# Reading a nanobody interface with a PepSY domain protein

The target is a PepSY domain-containing protein. Its binding site combines a helix bearing several charged side chains, neighboring strands, and nearby loops.

Target sequence: MKKIMMMACALALIGAPVMAQNRNCAPRDAVVERLQSKYAEAVHARGLAANGTMLEVWGSNESGSWTVTITTPQGLTCLVASGQSFEDVEPEPIVNEGDPT

Starting nanobody: QVQLVETGGGLVQAGGSLRLSCAASGNIDSLYDLGWYRQAPGKQRELVAAIRPFGALVYADSVQGRFTISRDNAKNAVYLQMNSLTPEDTAVYFCNADRFDSSGPDGYLEYWGQGTQVTVSS

A model of the two together, with the target as the first chain:
């Protein structure tokens, strides 16, 4: 699923048929600006896949809105999921007993 | 091309209810963010409620539990049910639809209605 959507978005950027025009994709700066301005979402996690595609999770702890994007190496960013009830889970540190507070 | 027309505004007493409707002239698919915004005199326009791509609902804290956004695909319409209204809800309410589209001038297609006045008297 995600790889198929990635391929469709990438094809749209390299002049593929109208299918790419019907995807929910734009240059990264445009997507970032809209997620921040409309939903107060900020990046909470990022990962780079082996094919050079970057996955990012955007979230707002205040509104609970979240969005998952993928970005191609050429800079096209596509929305692949969104939702509500975002929770920014703080990793529990692995600490030795007796650590100072 | 999409045109949005809001209806349902008016004067209502505090504690009352109103239902806003937003009729679209073109098809709005599941890739659009659909929303209601409001702007009170002297304040910035703020998001009230939205339906995100893939169906998630987002509400401003000030309206959570009182307002409900919904859509009717058969009627090509978006609604805002507003309950337990207070004078602080007084504003012009705007319907909005946008989606990302790399062929658009800023990387997206964006449409706004002209707004409908909601006035809540105490």
């Amino acid at each position: 699923m995600k790889k198929i959507m990635m391929m469709a978005c990438a094809l749209a950027l390299i002049g593929a048929p109208v299918m790419a025009q019907n995807r929910n994709c734009a240059p990264r700066d445009a997507v970032v600006e809209r997620l921040q301005s409309k939903y107060a979402e900020a990046v909470h996690a990022r990962g780079l896949a082996a094919n050079g595609t970057m996955l990012e999770v955007w979230g707002s702890n205040e509104s609970g809105s979240w969005t998952v994007t993928i970005t191609t190496p050429q800079g096209l960013t596509c929305l692949v999921a969104s939702g509500q009830s975002f929770e920014d889970v703080e990793p529990e540190p692995i600490v030795n007993e007796g650590d100072p507070t | 091309q999409v045109q949005l027309v809001e209806t349902g505004g008016g004067l209502v007493q505090a504690g009352g209810s109103l239902r806003l409707s937003c009729a679209a002239s073109g098809n709005i698919d599941s890739l659009y963010d659909l929303g209601w915004y409001r702007q009170a005199p002297g304040k910035q326009r703020e998001l009230v409620a939205a339906i995100r791509p893939f169906g998630a609902l987002v509400y401003a804290d000030s309206v959570q539990g009182r307002f409900t956004i919904s859509r009717d695909n058969a009627k090509n319409a978006v609604y805002l049910q507003m309950n337990s209204l207070t004078p602080e809800d007084t504003a012009v309410y705007f319907c909005n639809a946008d989606r990302f589209d790399s062929s658009g001038p800023d990387g997206y297609l964006e449409y706004w209605g002209q707004g409908t006045q909601v006035t809540v008297s105490s």

Residues are numbered sequentially along each chain, not by an antibody scheme. All structures here are predictions, and every verdict on binding is computed from them rather than measured. Each trial mutates the baseline, meaning the best binder so far, and mutations carry forward only where stated.

## CDR2, CDR3 and the target's strands

Q: Binder F54 rests against target V80, A81 and S82. What does F54->L do?

A: Computed binding goes down. Leucine only grazes target V80, which suggests that the broader aromatic ring is better at covering this strand.

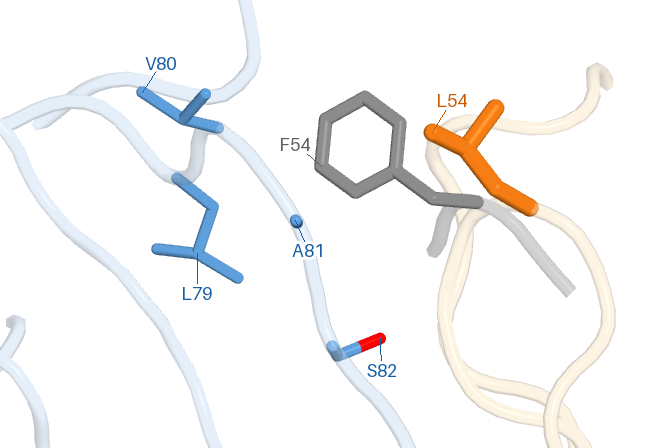
F54->L beside target V80, A81 and S82, with the old side chain gray, the new one orange and target residues blue. Here and below, any dashes link polar atoms that lie close in one sampled model; the discussion ignores those that don't recur across predictions.

Q: Binder R99 hydrogen-bonds to the backbone of target R23, while binder G107 skims target C25, A26 and P27. How do R99->L and G107->L fare together?

A: The calculation disfavors them. L107 meets target P27, L99 brushes target R23 and N24, and binder D29 gains a salt bridge to R23. Backbone hydrogen bonds around N24 also rearrange. These mixed changes do not reveal which mutation is costly.

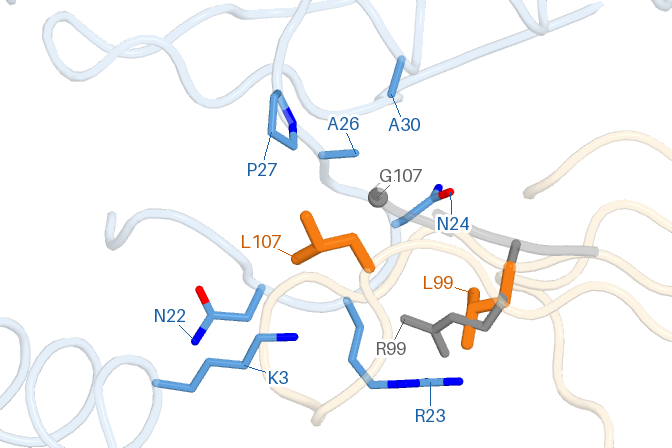
R99->L and G107->L near target R23, N24 and P27.

Q: Binder D33 touches and hydrogen-bonds to target Y39. Binder R52 lies against target Y39 and S82, forms a salt bridge with E41, and hydrogen-bonds to S65 and T67. What follows from D33->L with R52->N?

A: The pair is predicted to be very harmful, and the binder can no longer be placed reliably. Removing a polar network around target Y39 is a plausible cause.

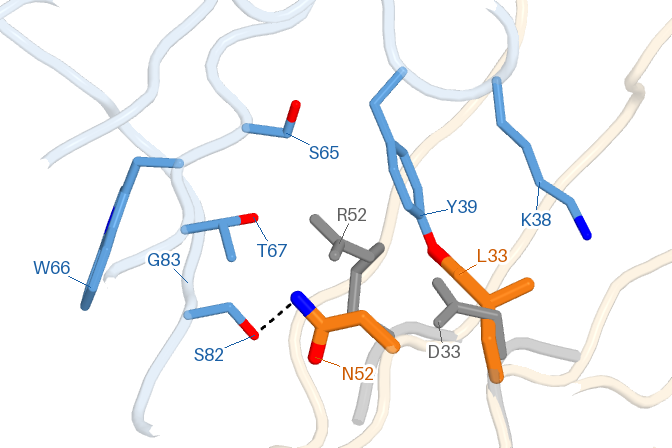
D33->L and R52->N with target K38, Y39, S65 and T67.

Q: The backbone of binder L57 hydrogen-bonds to target Q84. Does L57->M matter?

A: It is predicted to be harmless, and the baseline stays. Methionine makes only slight contact with Q84, so this position probably contributes little.

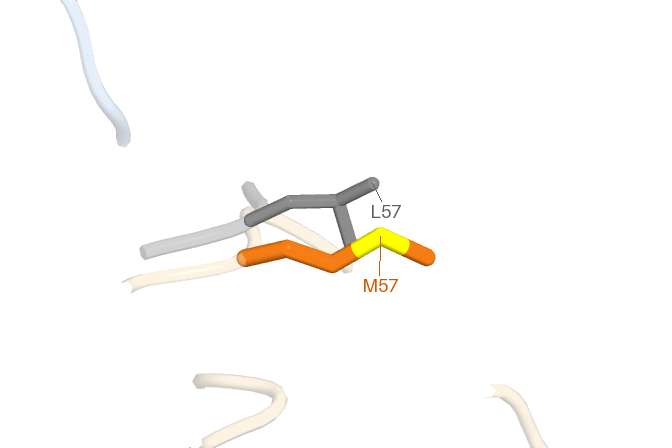
L57->M, with no target residue close enough to draw.

Q: Binder R52 contacts target Y39, E41, S65, T67 and S82. What happens with R52->E alone?

A: Computed binding drops sharply, and no dependable binding arrangement emerges. The likely reason is that glutamate puts a negative charge near target E41 and cannot donate hydrogen bonds as arginine does.

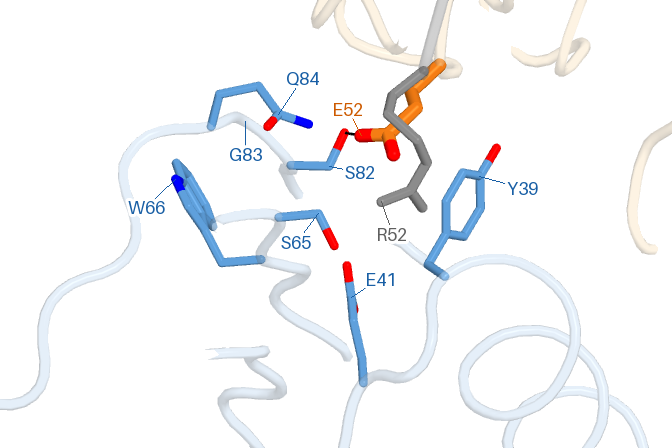
R52->E among target Y39, E41, S65 and S82.

## The target's R23 loop and helix

Q: Binder L31 leans on target R23 and N24, with a backbone hydrogen bond to N24. What is the effect of L31->Q?

A: Computed binding is about level, so leucine stays. Glutamine keeps the backbone bond and adds a bond to N24's backbone, but leaves R23. Binder Y108 also loses its hydrogen bond to target R34. The gains and losses may cancel.

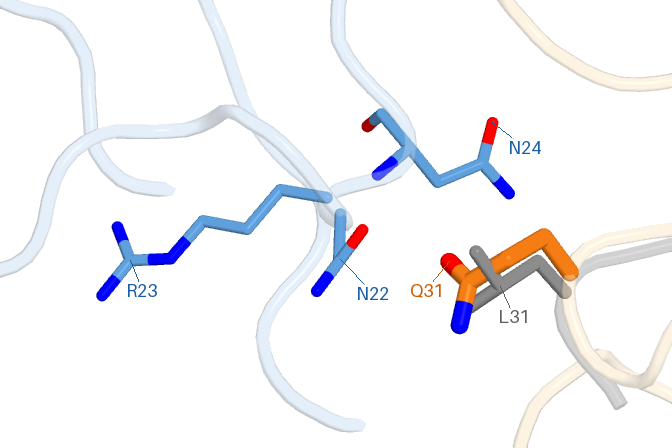
L31->Q beside target N22, R23 and N24.

Q: Binder D98 forms salt bridges with target R34 and K38, and binder R99 bonds to target R23's backbone. What comes of D98->E with R99->L?

A: They are predicted to stabilize the complex, and both enter the baseline. E98 keeps the salt bridges, while L99 lightly touches target R23 and N24. Binder D29 now pairs with target R23, binder D33 pairs with target K38, and binder V58 meets target Y39. The added charge pairs may outweigh hydrogen bonds lost at N24 and K38, though this trial cannot divide the credit between the mutations.

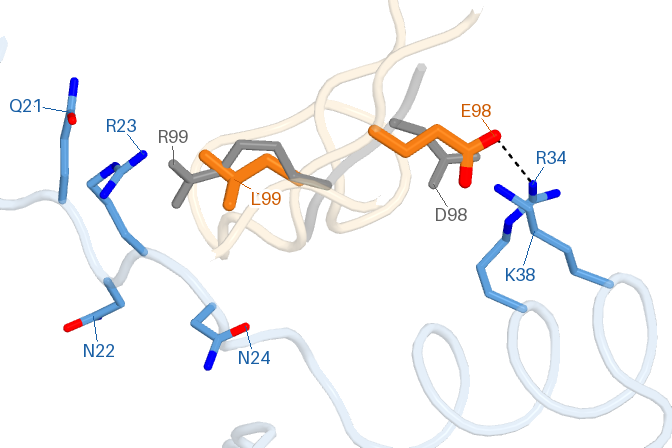
D98->E and R99->L with target R23, N24, R34 and K38.

Q: In this baseline, binder R52 still engages target Y39, E41, T67 and S82. How does R52->Y compare?

A: It is strongly disfavored by the calculation. Tyrosine touches target Y39 and S65 and bonds to K38's backbone, but the E41 salt bridge is gone. Binder A50 and V58 also lose Y39. A ring apparently cannot replace arginine's charge and reach.

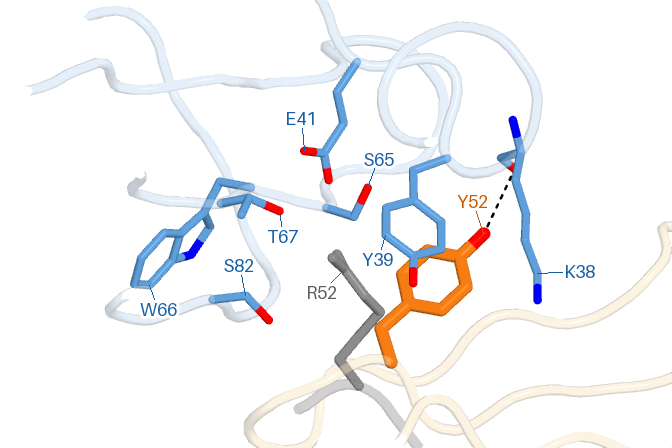
R52->Y among target K38, Y39, E41 and S65.

Q: Binder A56 touches target G83, and binder F100 nestles among target N24, C25, A26, V31, R34 and L79. What do A56->V and F100->Y do?

A: Together they are predicted to be harmful. Y100 keeps the same partners and V56 adds target S82 and Q84, so the contacts do not explain the loss. A hydroxyl in a partly nonpolar pocket could be costly, as could valine's bulk.

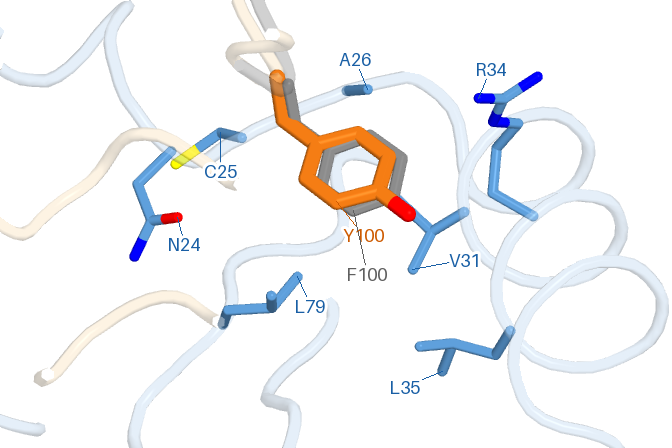
F100->Y among target N24, A26, V31, R34 and L79.

Q: Binder L31 lies against target R23 and N24. What about L31->I?

A: The calculation shows no real preference, and the baseline stands. Isoleucine touches the same residues, suggesting that exact shape matters little here.

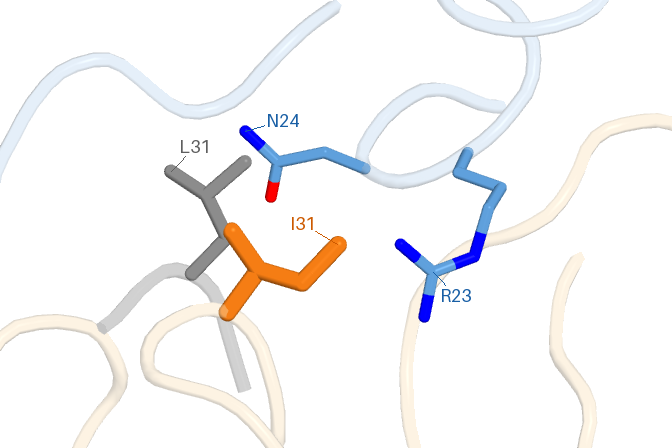
L31->I next to target R23 and N24.

Q: Binder A50 contacts target Y39, and binder Y108 contacts target R34. How does the complex respond to A50->Q with Y108->F?

A: Computed binding hardly moves, and neither mutation is kept. F108 still rests on R34, so the hydroxyl seems dispensable. Q50 only skims target K38 and Y39, and some packing elsewhere is lost without evident cost.

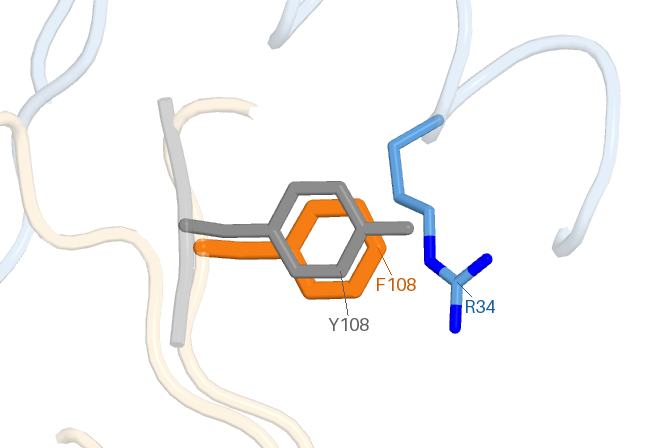
Y108->F beside target R34.

Q: Binder D29 forms a salt bridge with target R23, while binder L31 touches target R23 and N24. What results from D29->N with L31->F?

A: This pair is predicted to destabilize the complex. F31 keeps both neighbors, but N29 has no lasting target contact. Losing the charge pair is a likely cause, even though binder E110 gains one with target R34. The ring's own effect is not isolated.

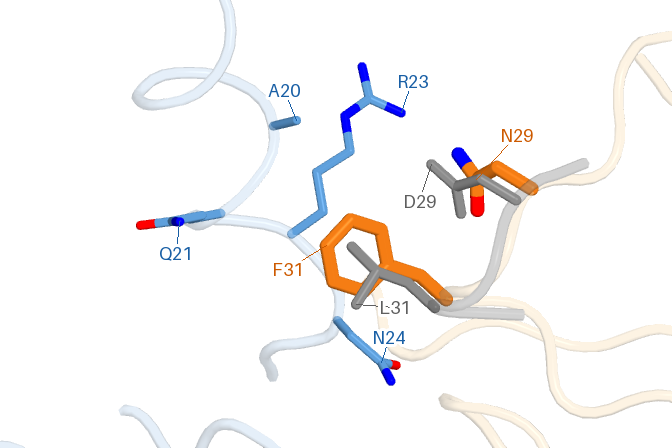
D29->N and L31->F near target R23 and N24.

## CDR3 between loop and helix

Q: Binder L99 brushes target R23 and N24, and binder Y108 rests on target R34. Do L99->Y and Y108->I change anything?

A: They are predicted to be harmless but are not adopted. Y99 settles against N24 and I108 retains R34, so both positions seem to accept other bulky side chains.

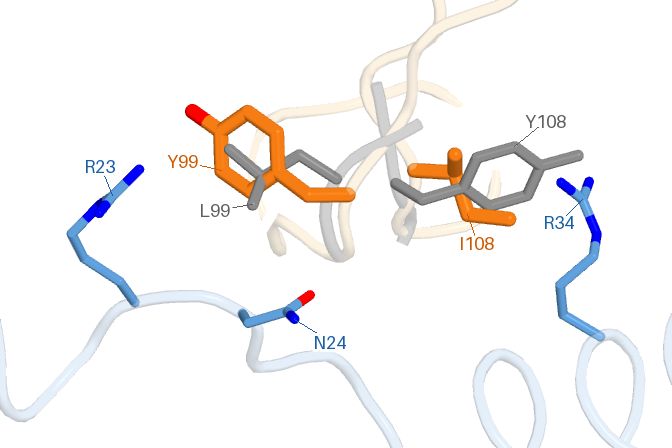
L99->Y and Y108->I with target R23, N24 and R34.

Q: Binder F100 fills the pocket by target V31 and L79, and binder G107 grazes target C25, A26 and P27. What happens with F100->L and G107->K?

A: Computed binding holds steady, leaving the baseline in place. L100 keeps the pocket contacts except target R34, and K107 reaches target A30. Leucine may suffice in the pocket, unless lysine is masking a loss.

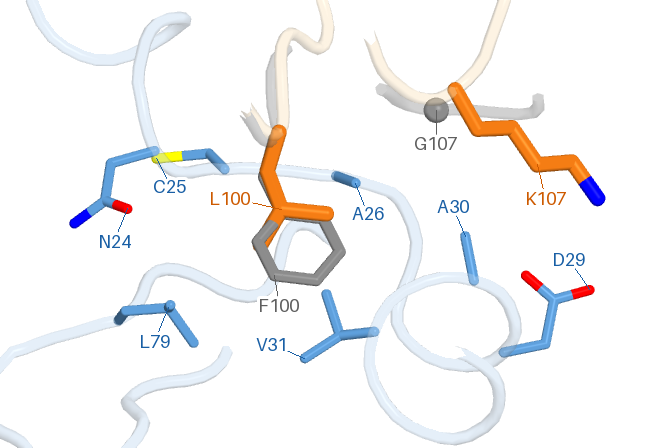
F100->L and G107->K near target A26, A30, V31 and L79.

Q: Binder D106 makes only glancing contact with target A30. What does D106->R do?

A: Computed binding goes up, and R106 joins the baseline. Arginine also only skims A30, while binder E98 gains packing against target K38. Direct contacts explain little here, and a longer-range electrostatic effect is one possibility.

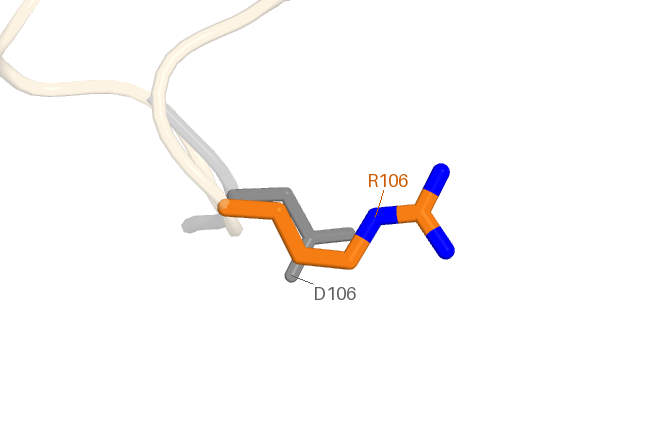
D106->R, with no target residue near enough to show.

Q: Binder L99 now sits against target R23. How does the reversal L99->R fare?

A: It is predicted to be harmful. Arginine regains its bond to R23's backbone, but binder D29 and D33 lose their salt bridges to target R23 and K38. This single mutation supports a role for leucine in the earlier gain, perhaps because it keeps a positive charge away from R23.

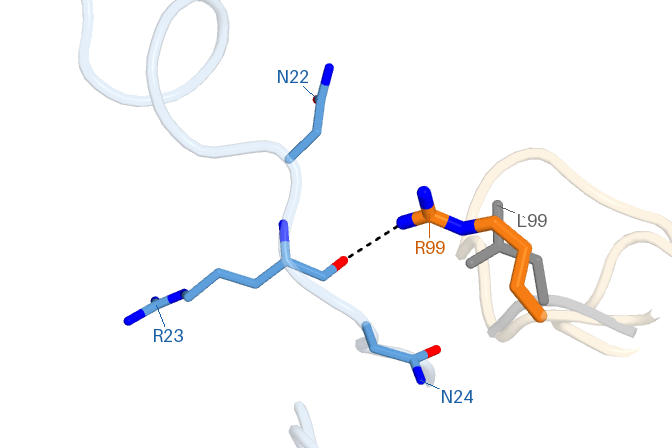
L99->R beside target N22, R23 and N24.

## The rim of the interface

Q: Binder V58 touches target Y39, and binder Y108 lies on and hydrogen-bonds to target R34. What is the result of V58->Y with Y108->R?

A: The calculation favors the pair, and both carry forward. Y58 spans target Y39 and S63, while R108 trades R34 for a salt bridge with target E33. Wider packing, the new charge pair, or both could be responsible.

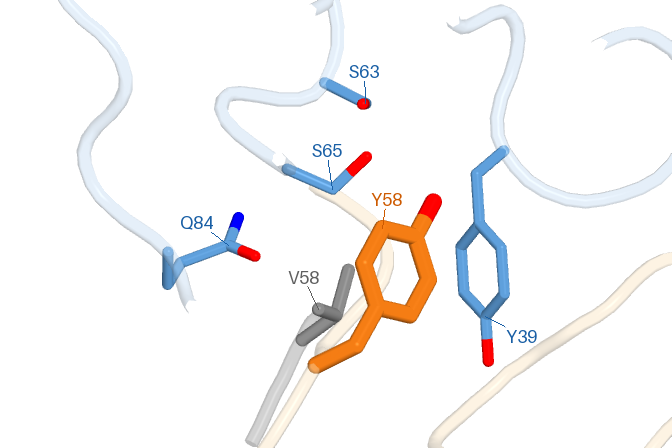
V58->Y near target Y39 and S63.

Q: Binder D29 pairs with target R23, and binder L99 rests against that same arginine. What do D29->S and L99->G do?

A: Computed binding falls steeply. S29 scarcely reaches R23, G99 has no persistent partner, and binder P53 loses target L79. Giving up both charge pairing and packing at R23 probably accounts for much of the drop, and glycine may also loosen CDR3.

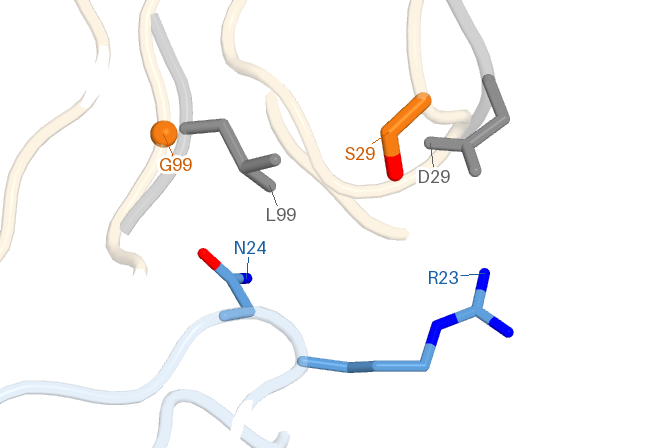
D29->S and L99->G with target R23 and N24.

Q: Binder G55 has no regular target contact, while binder Y58 touches target Y39 and S63. How do G55->D and Y58->V compare with the baseline?

A: They are predicted to destabilize the complex. D55 finds no stable partner, and V58 keeps Y39 but loses S63. This fits a useful role for tyrosine, although replacing a loop glycine may have its own cost.

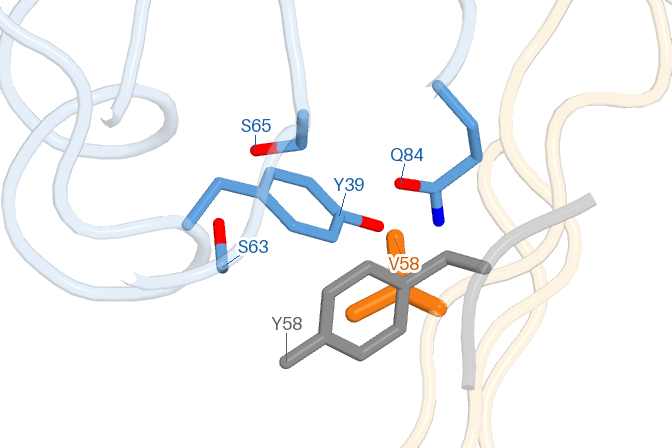
Y58->V near target Y39 and S63.

## The whole interface

The best design carries V58->Y, D98->E, R99->L, D106->R and Y108->R. Its computed binding is far better than that of the starting nanobody, and its interface is predicted with confidence.

Final sequence: QVQLVETGGGLVQAGGSLRLSCAASGNIDSLYDLGWYRQAPGKQRELVAAIRPFGALYYADSVQGRFTISRDNAKNAVYLQMNSLTPEDTAVYFCNAELFDSSGPRGRLEYWGQGTQVTVSS

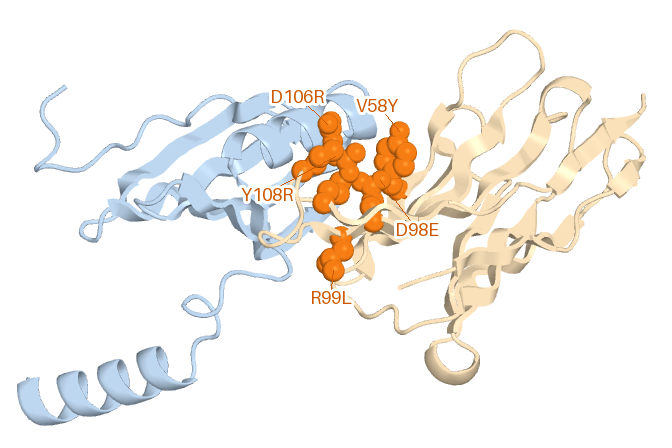
The final complex, with the target pale blue, the binder pale orange and side chains that differ from the start as orange spheres.

The predictions favor a binder that complements this target's charges. The clearest requirement is arginine at binder position 52, which pairs with target E41 and lies against Y39. Acidic binder residues meet the basic ones: D29 pairs with target R23, D33 with target K38, and E98 with target R34 and K38. Arginine is also favored at binder position 106, for unclear reasons, and binder R108, favored together with Y58, reaches target E33.

Around these pairs, the predictions favor nonpolar packing. Binder F54 covers target V80, a hydrophobic residue at binder position 100 fills the pocket by target V31 and L79, binder Y58 lies over target Y39, and a bulky uncharged residue suits binder position 99. Binder positions 31 and 57 appear more tolerant.

The calculations argue against replacing binder R52, shrinking F54 to leucine, or returning arginine to position 99. On the evidence of paired mutations, they also disfavor giving up the acid at binder position 29, especially along with the side chain at 99.